Nanobody recognition of a charged helical face on HdeA

A lone phenylalanine stands among the glutamates on one helical face of HdeA, a bacterial acid stress chaperone. That face was the binding site for the nanobody examined here. All structures and effects on binding were computational judgments drawn from predicted complexes, and none was measured.

Target sequence: MASGDAHAGAHSSSHKVSAKTTCEEFLGLDESFQPEAVSWAVAYDAEGDPVAESVDVEGIETVIPFVIEECKKAPKETFWQKVKAEMKKL

Starting nanobody: QVQLQESGGGLVQPGGSLRLSCAASGSISRIVAPGWYRQTPGNQRELVATITSDGRTVYADSLKGRFTISRENAENTVYLQMNSLKPEDTAIYYCKYALRVGRGTIKSYWGQGTQVTVSS

This is the structural model for those sequences.
Amino acid sequence: MASGDAHAGAHSSSHKVSAKTTCEEFLGLDESFQPEAVSWAVAYDAEGDPVAESVDVEGIETVIPFVIEECKKAPKETFWQKVKAEMKKL
Amino acid sequence: QVQLQESGGGLVQPGGSLRLSCAASGSISRIVAPGWYRQTPGNQRELVATITSDGRTVYADSLKGRFTISRENAENTVYLQMNSLKPEDTAIYYCKYALRVGRGTIKSYWGQGTQVTVSS
């Protein structure tokens, strides 16, 4: 699922994420957009610079449940930190 | 070349229990997060439970407390203990294994599915 999906009451994207996006904000995203957000976090470092890696769809699918659980524990931390930590544990 | 064999499904009355198992064989590399998913007709496959190699678990919120995932590392087998079954749990249950195949690459394998039917 990528950006461009229809949204309730608005056509502007609620799919924007950044290195500053908190876990609480991530958990508030529609479930259909969470894989894209995690994919972005894999593809970029905390400064927003691309890391030279292809998107690992299977790794992303594997970590999503764990990222969600870790984000519930630390809603004010960035989801980027949680994604990177979970990908590293694979 | 990984093959998954699910077993343990069947017909059970509401309130009953079943234990599903899923054994992996073949060229088994590092197994990082096996799990169980389920699907009803007309719906997307949904996560039921997953477990990491170090024992961390995640369950779908609606199932918390009734189902328990566990794994037996020596036999590359994952189990789903399903208690207090309800008609809403009727579905095809699929196991999924995520394997680390080299540096930074994950490959997933799916079982063929086992039917669980909860009906009086």
């Amino acid at each position: 699922m990528a950006s461009g999906d229809a949204h309730a009451g608005a056509h502007s994207s609620s799919h924007k994420v950044s290195a500053k996006t908190t876990c609480e904000e991530f958990l508030g995203l529609d479930e259909s957009f969470q894989p894209e957000a995690v994919s972005w976090a894999v593809a970029y470092d905390a400064e927003g610079d691309p890391v030279a890696e292809s998107v690992d769809v299977e790794g992303i699918e594997t970590v999503i449940p764990f990222v969600i659980e870790e984000c519930k524990k630390a809603p004010k931390e960035t989801f980027w930190q949680k994604v990177k930590a979970e990908m590293k544990k694979l | 070349q990984v093959q998954l064999q699910e077993s343990g499904g069947g017909l059970v009355q509401p309130g009953g229990s079943l234990r599903l198992s899923c054994a992996a064989s073949g060229s088994i590399s590092r197994i990082v997060a096996p799990g169980w998913y389920r699907q009803t007709p007309g719906n997307q496959r949904e996560l039921v439970a997953t477990i990491t190699s170090d024992g961390r678990t995640v369950y779908a919120d609606s199932l918390k407390g009734r189902f328990t995932i566990s794994r037996e590392n020596a036999e590359n087998t994952v189990y789903l203990q399903m208690n207090s079954l309800k008609p809403e749990d009727t579905a095809i249950y699929y196991c999924k294994y995520a394997l680390r195949v080299g540096r930074g690459t994950i490959k997933s394998y799916w079982g063929q599915g086992t039917q669980v039917t909860v009906s009086s």

Residues were numbered sequentially along each chain, without an antibody numbering scheme. In the starting model, the nanobody's CDR2 covered the phenylalanine, target F66, and its neighbor P65. CDR3 lay across target D56, E58 and G59 and reached the terminal L90. Each mutant was made from, and compared with, the best design so far, called the reference. Substitutions always refer to the nanobody.

The first mutant was I51M/S108I. I51 in CDR2 grazed target F66, while S108 in CDR3 lay against target E58 and hydrogen bonded to it. The predicted effect was favorable, and the mutant became the reference. M51 remained peripheral, but I108 packed on target E58 and E61 and bonded to E58 through its backbone. Nanobody A33 and A98 gained contact with target F66 and T62, respectively. Isoleucine plausibly covered the glutamates' nonpolar stems, although its contribution was not isolated.

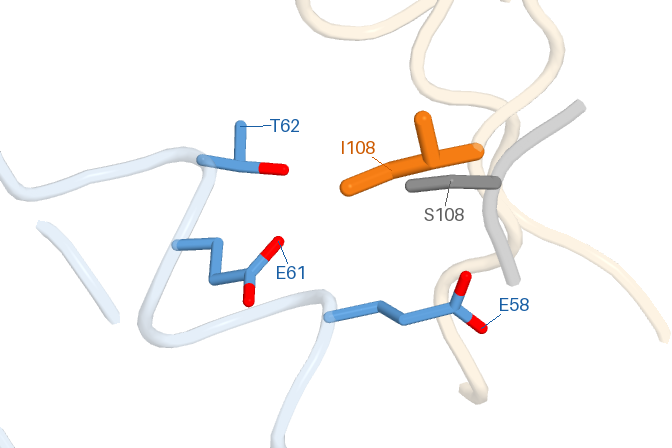
S108I beside target E58, E61 and T62, with the old side chain gray, the new one orange and target residues blue. The close-ups each come from a single predicted structure, whose polar contacts are dashed; the text follows the consensus of the predictions, so the two can differ.

In T50F/R100I, the CDR2 threonine had rested on target P65 and F66, and the CDR3 arginine had hydrogen bonded to the backbone of target L90. Predicted affinity fell sharply. No reliable binding pose emerged. A ring may have crowded position 50, and an isoleucine side chain could not replace arginine's hydrogen bond.

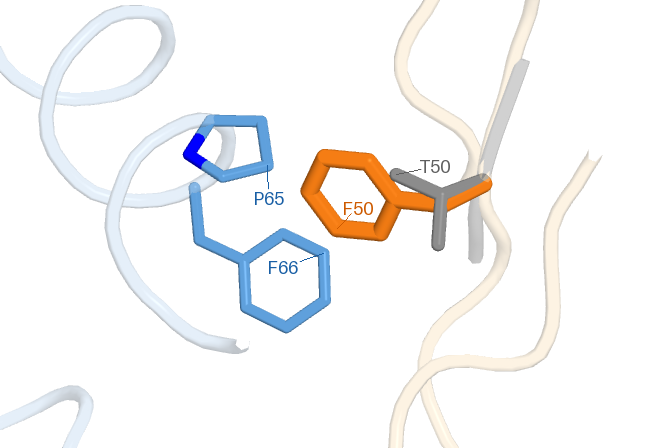
T50F laid onto the reference pose, with target P65 and F66.

D54E/I106Y changed a CDR2 residue at the fringe of target K89 and a CDR3 residue packed on target D56, E58, G59 and L90. Its predicted affinity roughly equaled that of the reference, which was retained. E54 stayed marginal, and Y106 kept most of the packing. The backbones of Y106 and nanobody G104 bonded to target D56, while I108 lost its bond to E58, so gains and losses may have canceled.

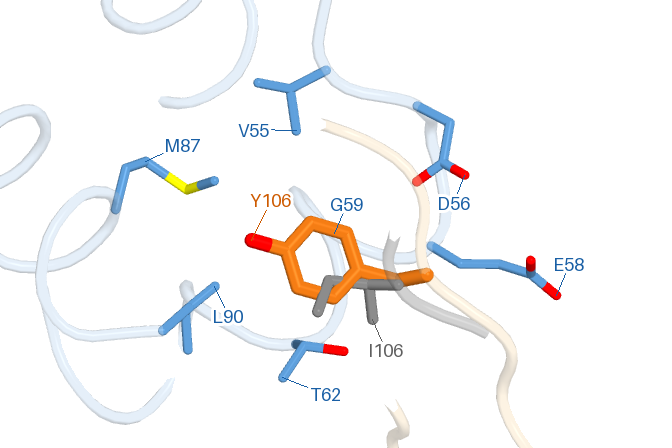
I106Y among target D56, E58, G59 and L90.

A98L/R100W enlarged the CDR3 alanine resting on target T62 and replaced the arginine bonded to target L90. After these substitutions, the nanobody was expected to bind far more loosely. It could not be placed with confidence, perhaps because the loop had little room for the added bulk or needed the arginine's reach.

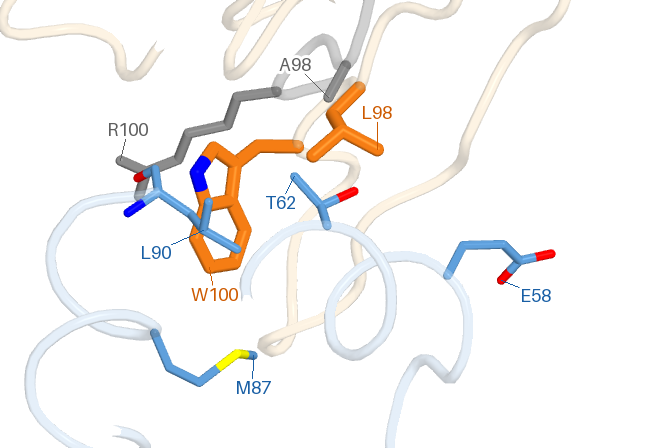
A98L/R100W with target E58, T62, M87 and L90.

D54S/I108R removed the acid near target K89 and the isoleucine covering target E58 and E61. It left a much weaker predicted binder, without a dependable pose. Arginine would seem a natural partner for glutamates, but any attraction apparently failed to offset the cost of the pair.

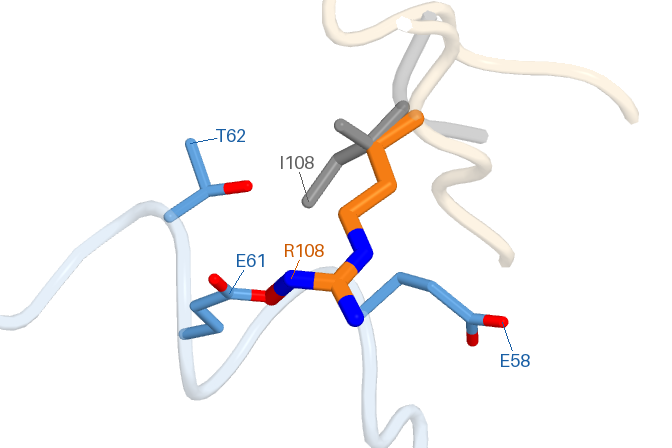
I108R beside target E58, E61 and T62.

D54E/R100S again lengthened the acid near target K89, this time shortening the residue bonded to target L90. The computed effect was unfavorable. E54 remained peripheral, and S100 made no lasting contact. Since D54E had appeared earlier in a neutral mutant, serine's short reach was the likelier cause.

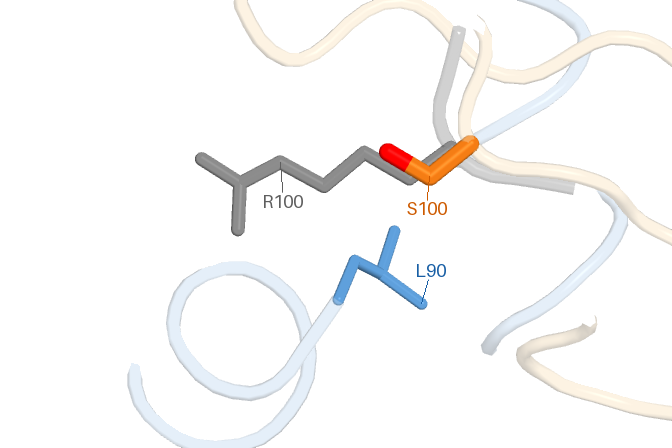
R100S near target L90.

T52S/K107F altered a CDR2 threonine packed on target F66 and a CDR3 lysine that brushed target E58. Modelled affinity dropped steeply. S52 still met F66, but F107 found no steady partner. Nanobody R100 gained packing on L90, while A33 and A98 lost their contacts and I108 its backbone bond. Losing a positive charge beside an acidic patch may have helped loosen the fit.

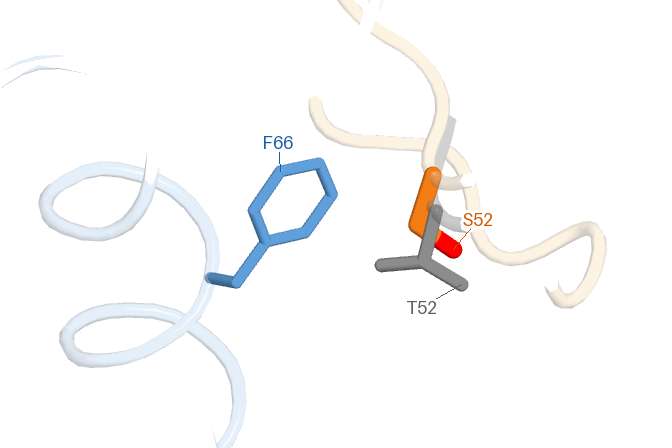
T52S against target F66.

T50I/R100M put nonpolar side chains in place of the threonine on target P65 and F66 and the arginine bonded to target L90. Its predicted affinity trailed far behind the reference, and its orientation was unresolved. Methionine offered much of arginine's length without its hydrogen-bond donors, though the change at position 50 could equally have been responsible.

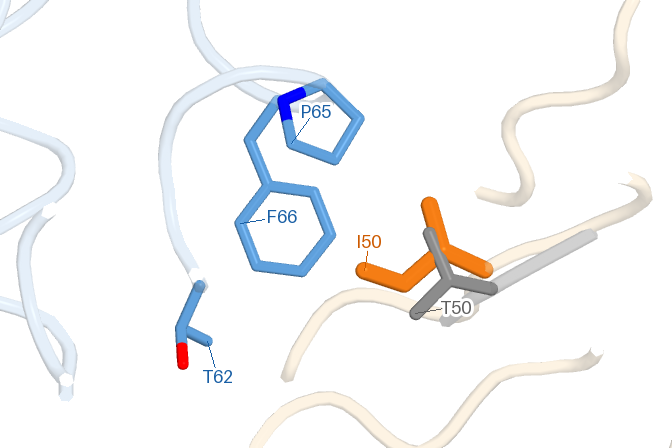
T50I laid onto the reference pose, with target T62, P65 and F66.

V58P/G104F replaced a CDR2 valine spanning target P65, F66 and E69, and a CDR3 glycine at the edge of target D56. The nanobody was then predicted to bind much more loosely, with no convincing pose. Proline, which lacks a backbone NH, may have distorted the strand, or the phenyl ring may have disturbed CDR3.

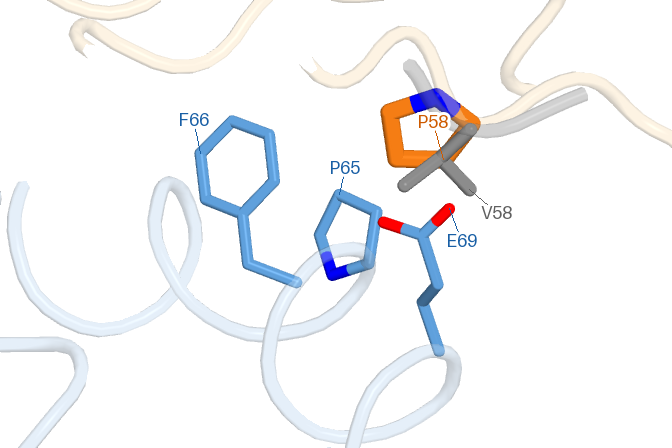
V58P beside target P65, F66 and E69.

T50D/M51F changed the threonine on target P65 and F66 and the adjacent methionine, which only skimmed F66. The result was a far weaker binder in the prediction, lacking a settled orientation. Burying a carboxylate against nonpolar rings is usually costly, and F51 may also have strained the nanobody's own packing.

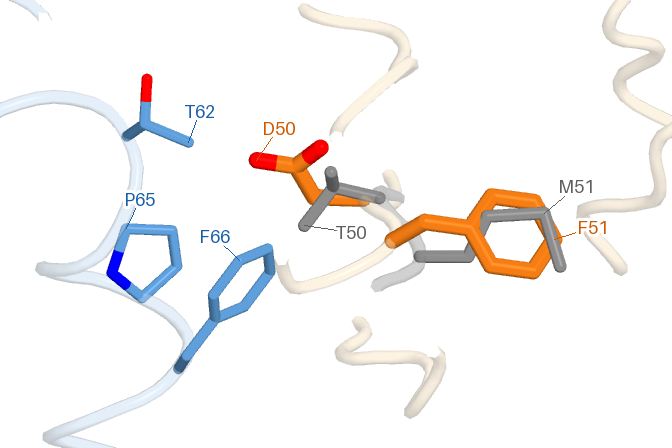
T50D/M51F laid onto the reference pose, with target T62, P65 and F66.

T50V/R100I exchanged the hydroxyl of the threonine on target P65 and F66 for a methyl group and removed the arginine bonded to target L90. The predicted effect was strongly unfavorable, and no trustworthy pose was found. Valine matches threonine in size, so crowding could hardly explain this result. The missing hydroxyl or the missing arginine was more plausible.

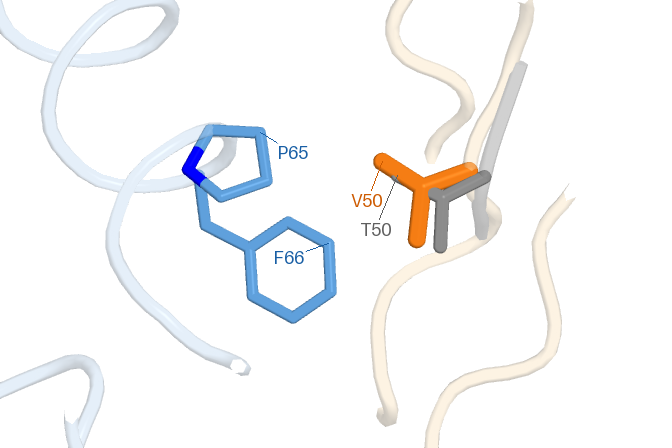
T50V laid onto the reference pose, with target P65 and F66.

I106E/I108L replaced the CDR3 isoleucines that together covered target D56, E58, G59, E61 and L90. Computed affinity went far down, and the complex had no well-defined arrangement. E106 would have brought a negative charge next to target D56 and E58, making repulsion a reasonable explanation. The effect of leucine could not be separated.

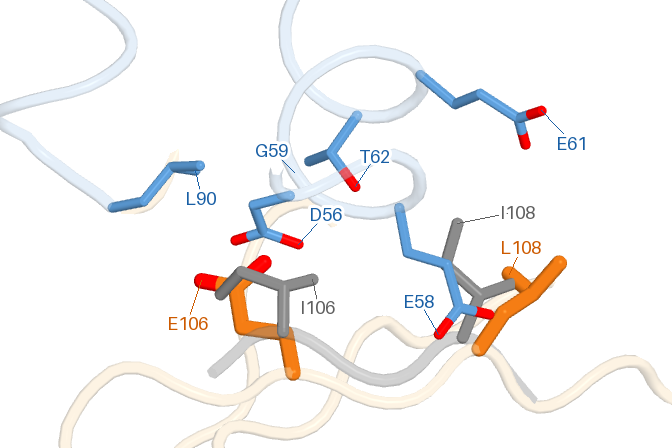
I106E/I108L laid onto the reference pose, with target D56, E58, G59, E61, T62 and L90.

T52N/I108R changed the threonine on target F66 and the isoleucine on target E58 and E61. The predicted affinity fell short of the reference. N52 still packed on F66, and R108 formed salt bridges with E58 and E61. However, the backbone bond at 108 and nanobody A33's contact disappeared, and nanobody D61 approached the like-charged target E69. Exposed salt bridges, which compete with water, may have repaid too little.

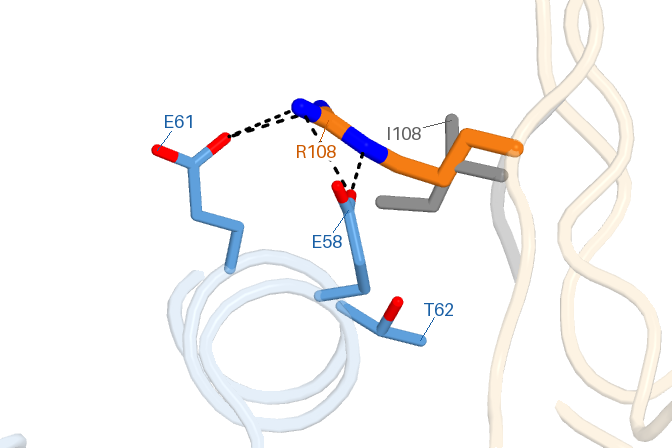
I108R with target E58, E61 and T62.

V32Q/R56K altered the CDR1 valine on target L90 and the CDR2 arginine that bridged target E70 and E86 near K89. Afterward the nanobody was expected to bind far less tightly, and its placement was uncertain. Lysine kept the charge but lacked arginine's broad guanidinium group, while glutamine made a hydrophobic contact polar. Either could have mattered.

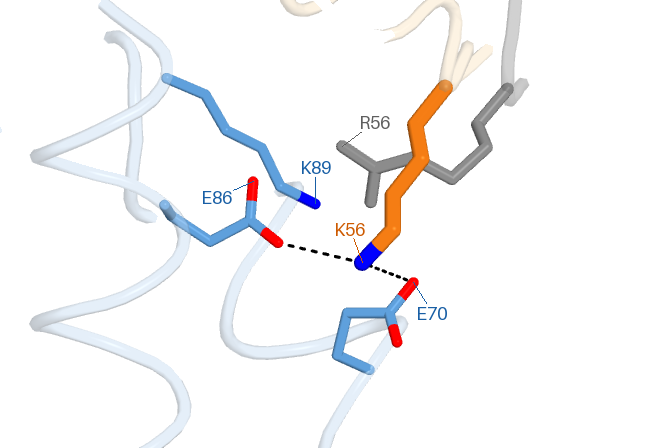
R56K among target E70, E86 and K89.

T52D/G104T changed the threonine on target F66 and the glycine bordering target D56. It gave a stronger predicted binder and became the new reference. D52 still packed on F66, and T104 remained marginal. Nanobody R56 now lay against F66, while A33 lost that contact. The aspartate may have helped position the arginine, or threonine may have stiffened CDR3, but the contacts did not settle the question.

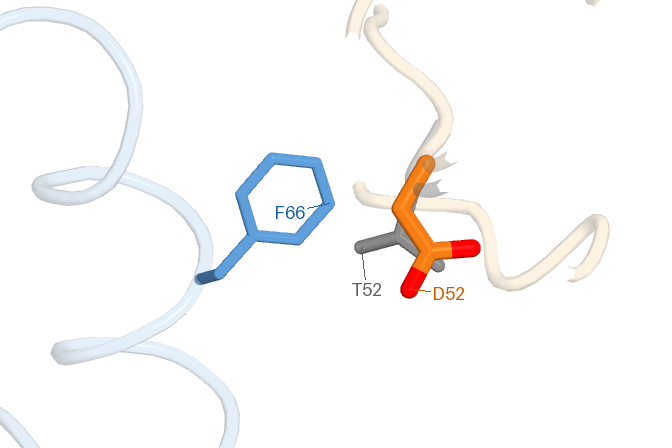
T52D against target F66.

D52T/I108S restored the starting residues at the positions touching target F66 and target E58 and E61. The modelled effect was markedly unfavorable. T52 met F66 and S108 hydrogen bonded to E58, but the packing at 108 vanished, as did that of nanobody R56 on F66 and A98 on T62. A new bond from nanobody R30 to the L90 backbone did not compensate. M51 and T104 thus seemed insufficient without D52 and I108.

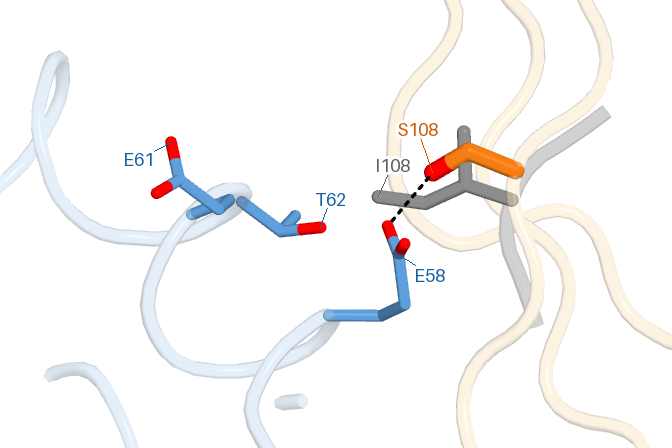
I108S beside target E58, E61 and T62.

V58I/A98I enlarged the valine on target P65, F66 and E69 and the alanine on target T62. Predicted affinity declined severely, and no credible pose remained. Both substitutions preserved nonpolar character, suggesting that at least one site was limited by space.

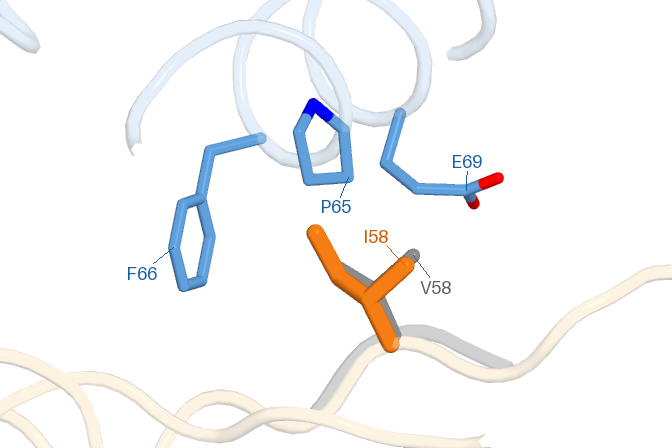
V58I beside target P65, F66 and E69.

D52T/I106L replaced the aspartate on target F66 and the isoleucine that packed on target D56, E58, G59 and L90 and bonded to D56 through its backbone. Its computed affinity lay far below the reference. T52 retained F66, but L106 touched only G59 and T62. Nanobody S53, K96 and R100 gained hydrogen bonds to target L90, T62 and M87, respectively. Meanwhile, R56 and A98 lost their packing, and nanobody D61 lost its salt bridge to target K72. The interface seemed to have shifted, though neither substitution could be blamed alone.

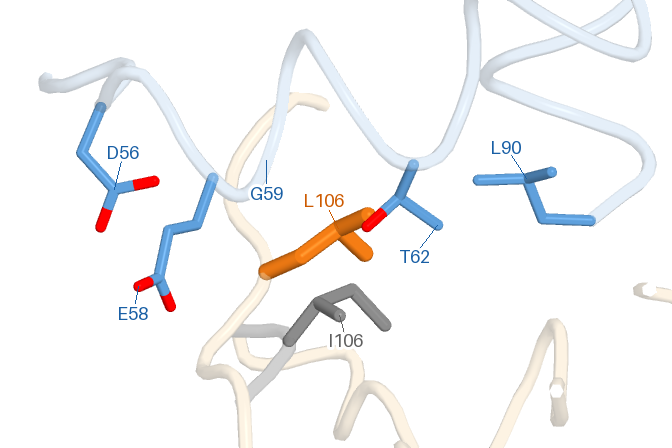
I106L among target D56, E58, G59, T62 and L90.

The best design was therefore I51M/T52D/G104T/S108I. It was predicted to bind far better than the starting nanobody, with moderate confidence in the modelled interface.

Final sequence: QVQLQESGGGLVQPGGSLRLSCAASGSISRIVAPGWYRQTPGNQRELVATMDSDGRTVYADSLKGRFTISRENAENTVYLQMNSLKPEDTAIYYCKYALRVGRTTIKIYWGQGTQVTVSS

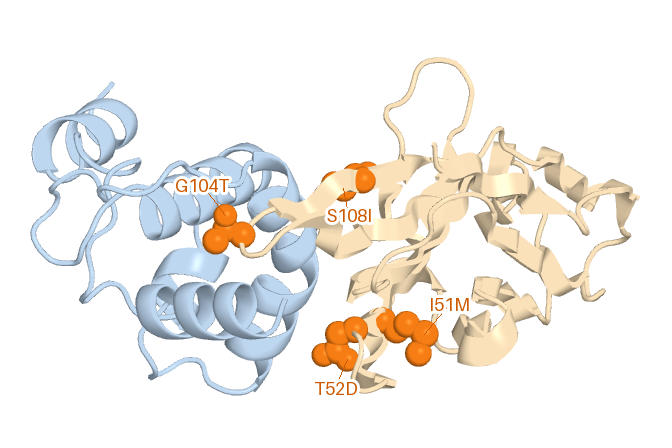
The final complex, with the target pale blue, the nanobody pale orange and side chains differing from the start as orange spheres.

The predictions favored compact side chains over the target's P65, F66 and T62: nanobody T50, D52, V58 and A98, supported by framework L47. Over the acidic stretch from target D56 to E61, they favored I106 and I108, which combined nonpolar packing with backbone hydrogen bonds. Tyrosine appeared tolerable at 106. Target L90 was best served by nonpolar V32 and by R100, which reached its backbone. Complementary charges completed the interface, with nanobody R56 meeting target E70 and E86, D61 meeting K72, and K96 meeting E61.

Because substitutions came in pairs, these preferences remained inferences. The predictions argued against added bulk at 50, 58 and 98, an acid at 50 or 106, and loss of the arginines at 56 and 100. They also argued against trading the isoleucine at 108 for arginine, even where the target's glutamates offered salt bridges.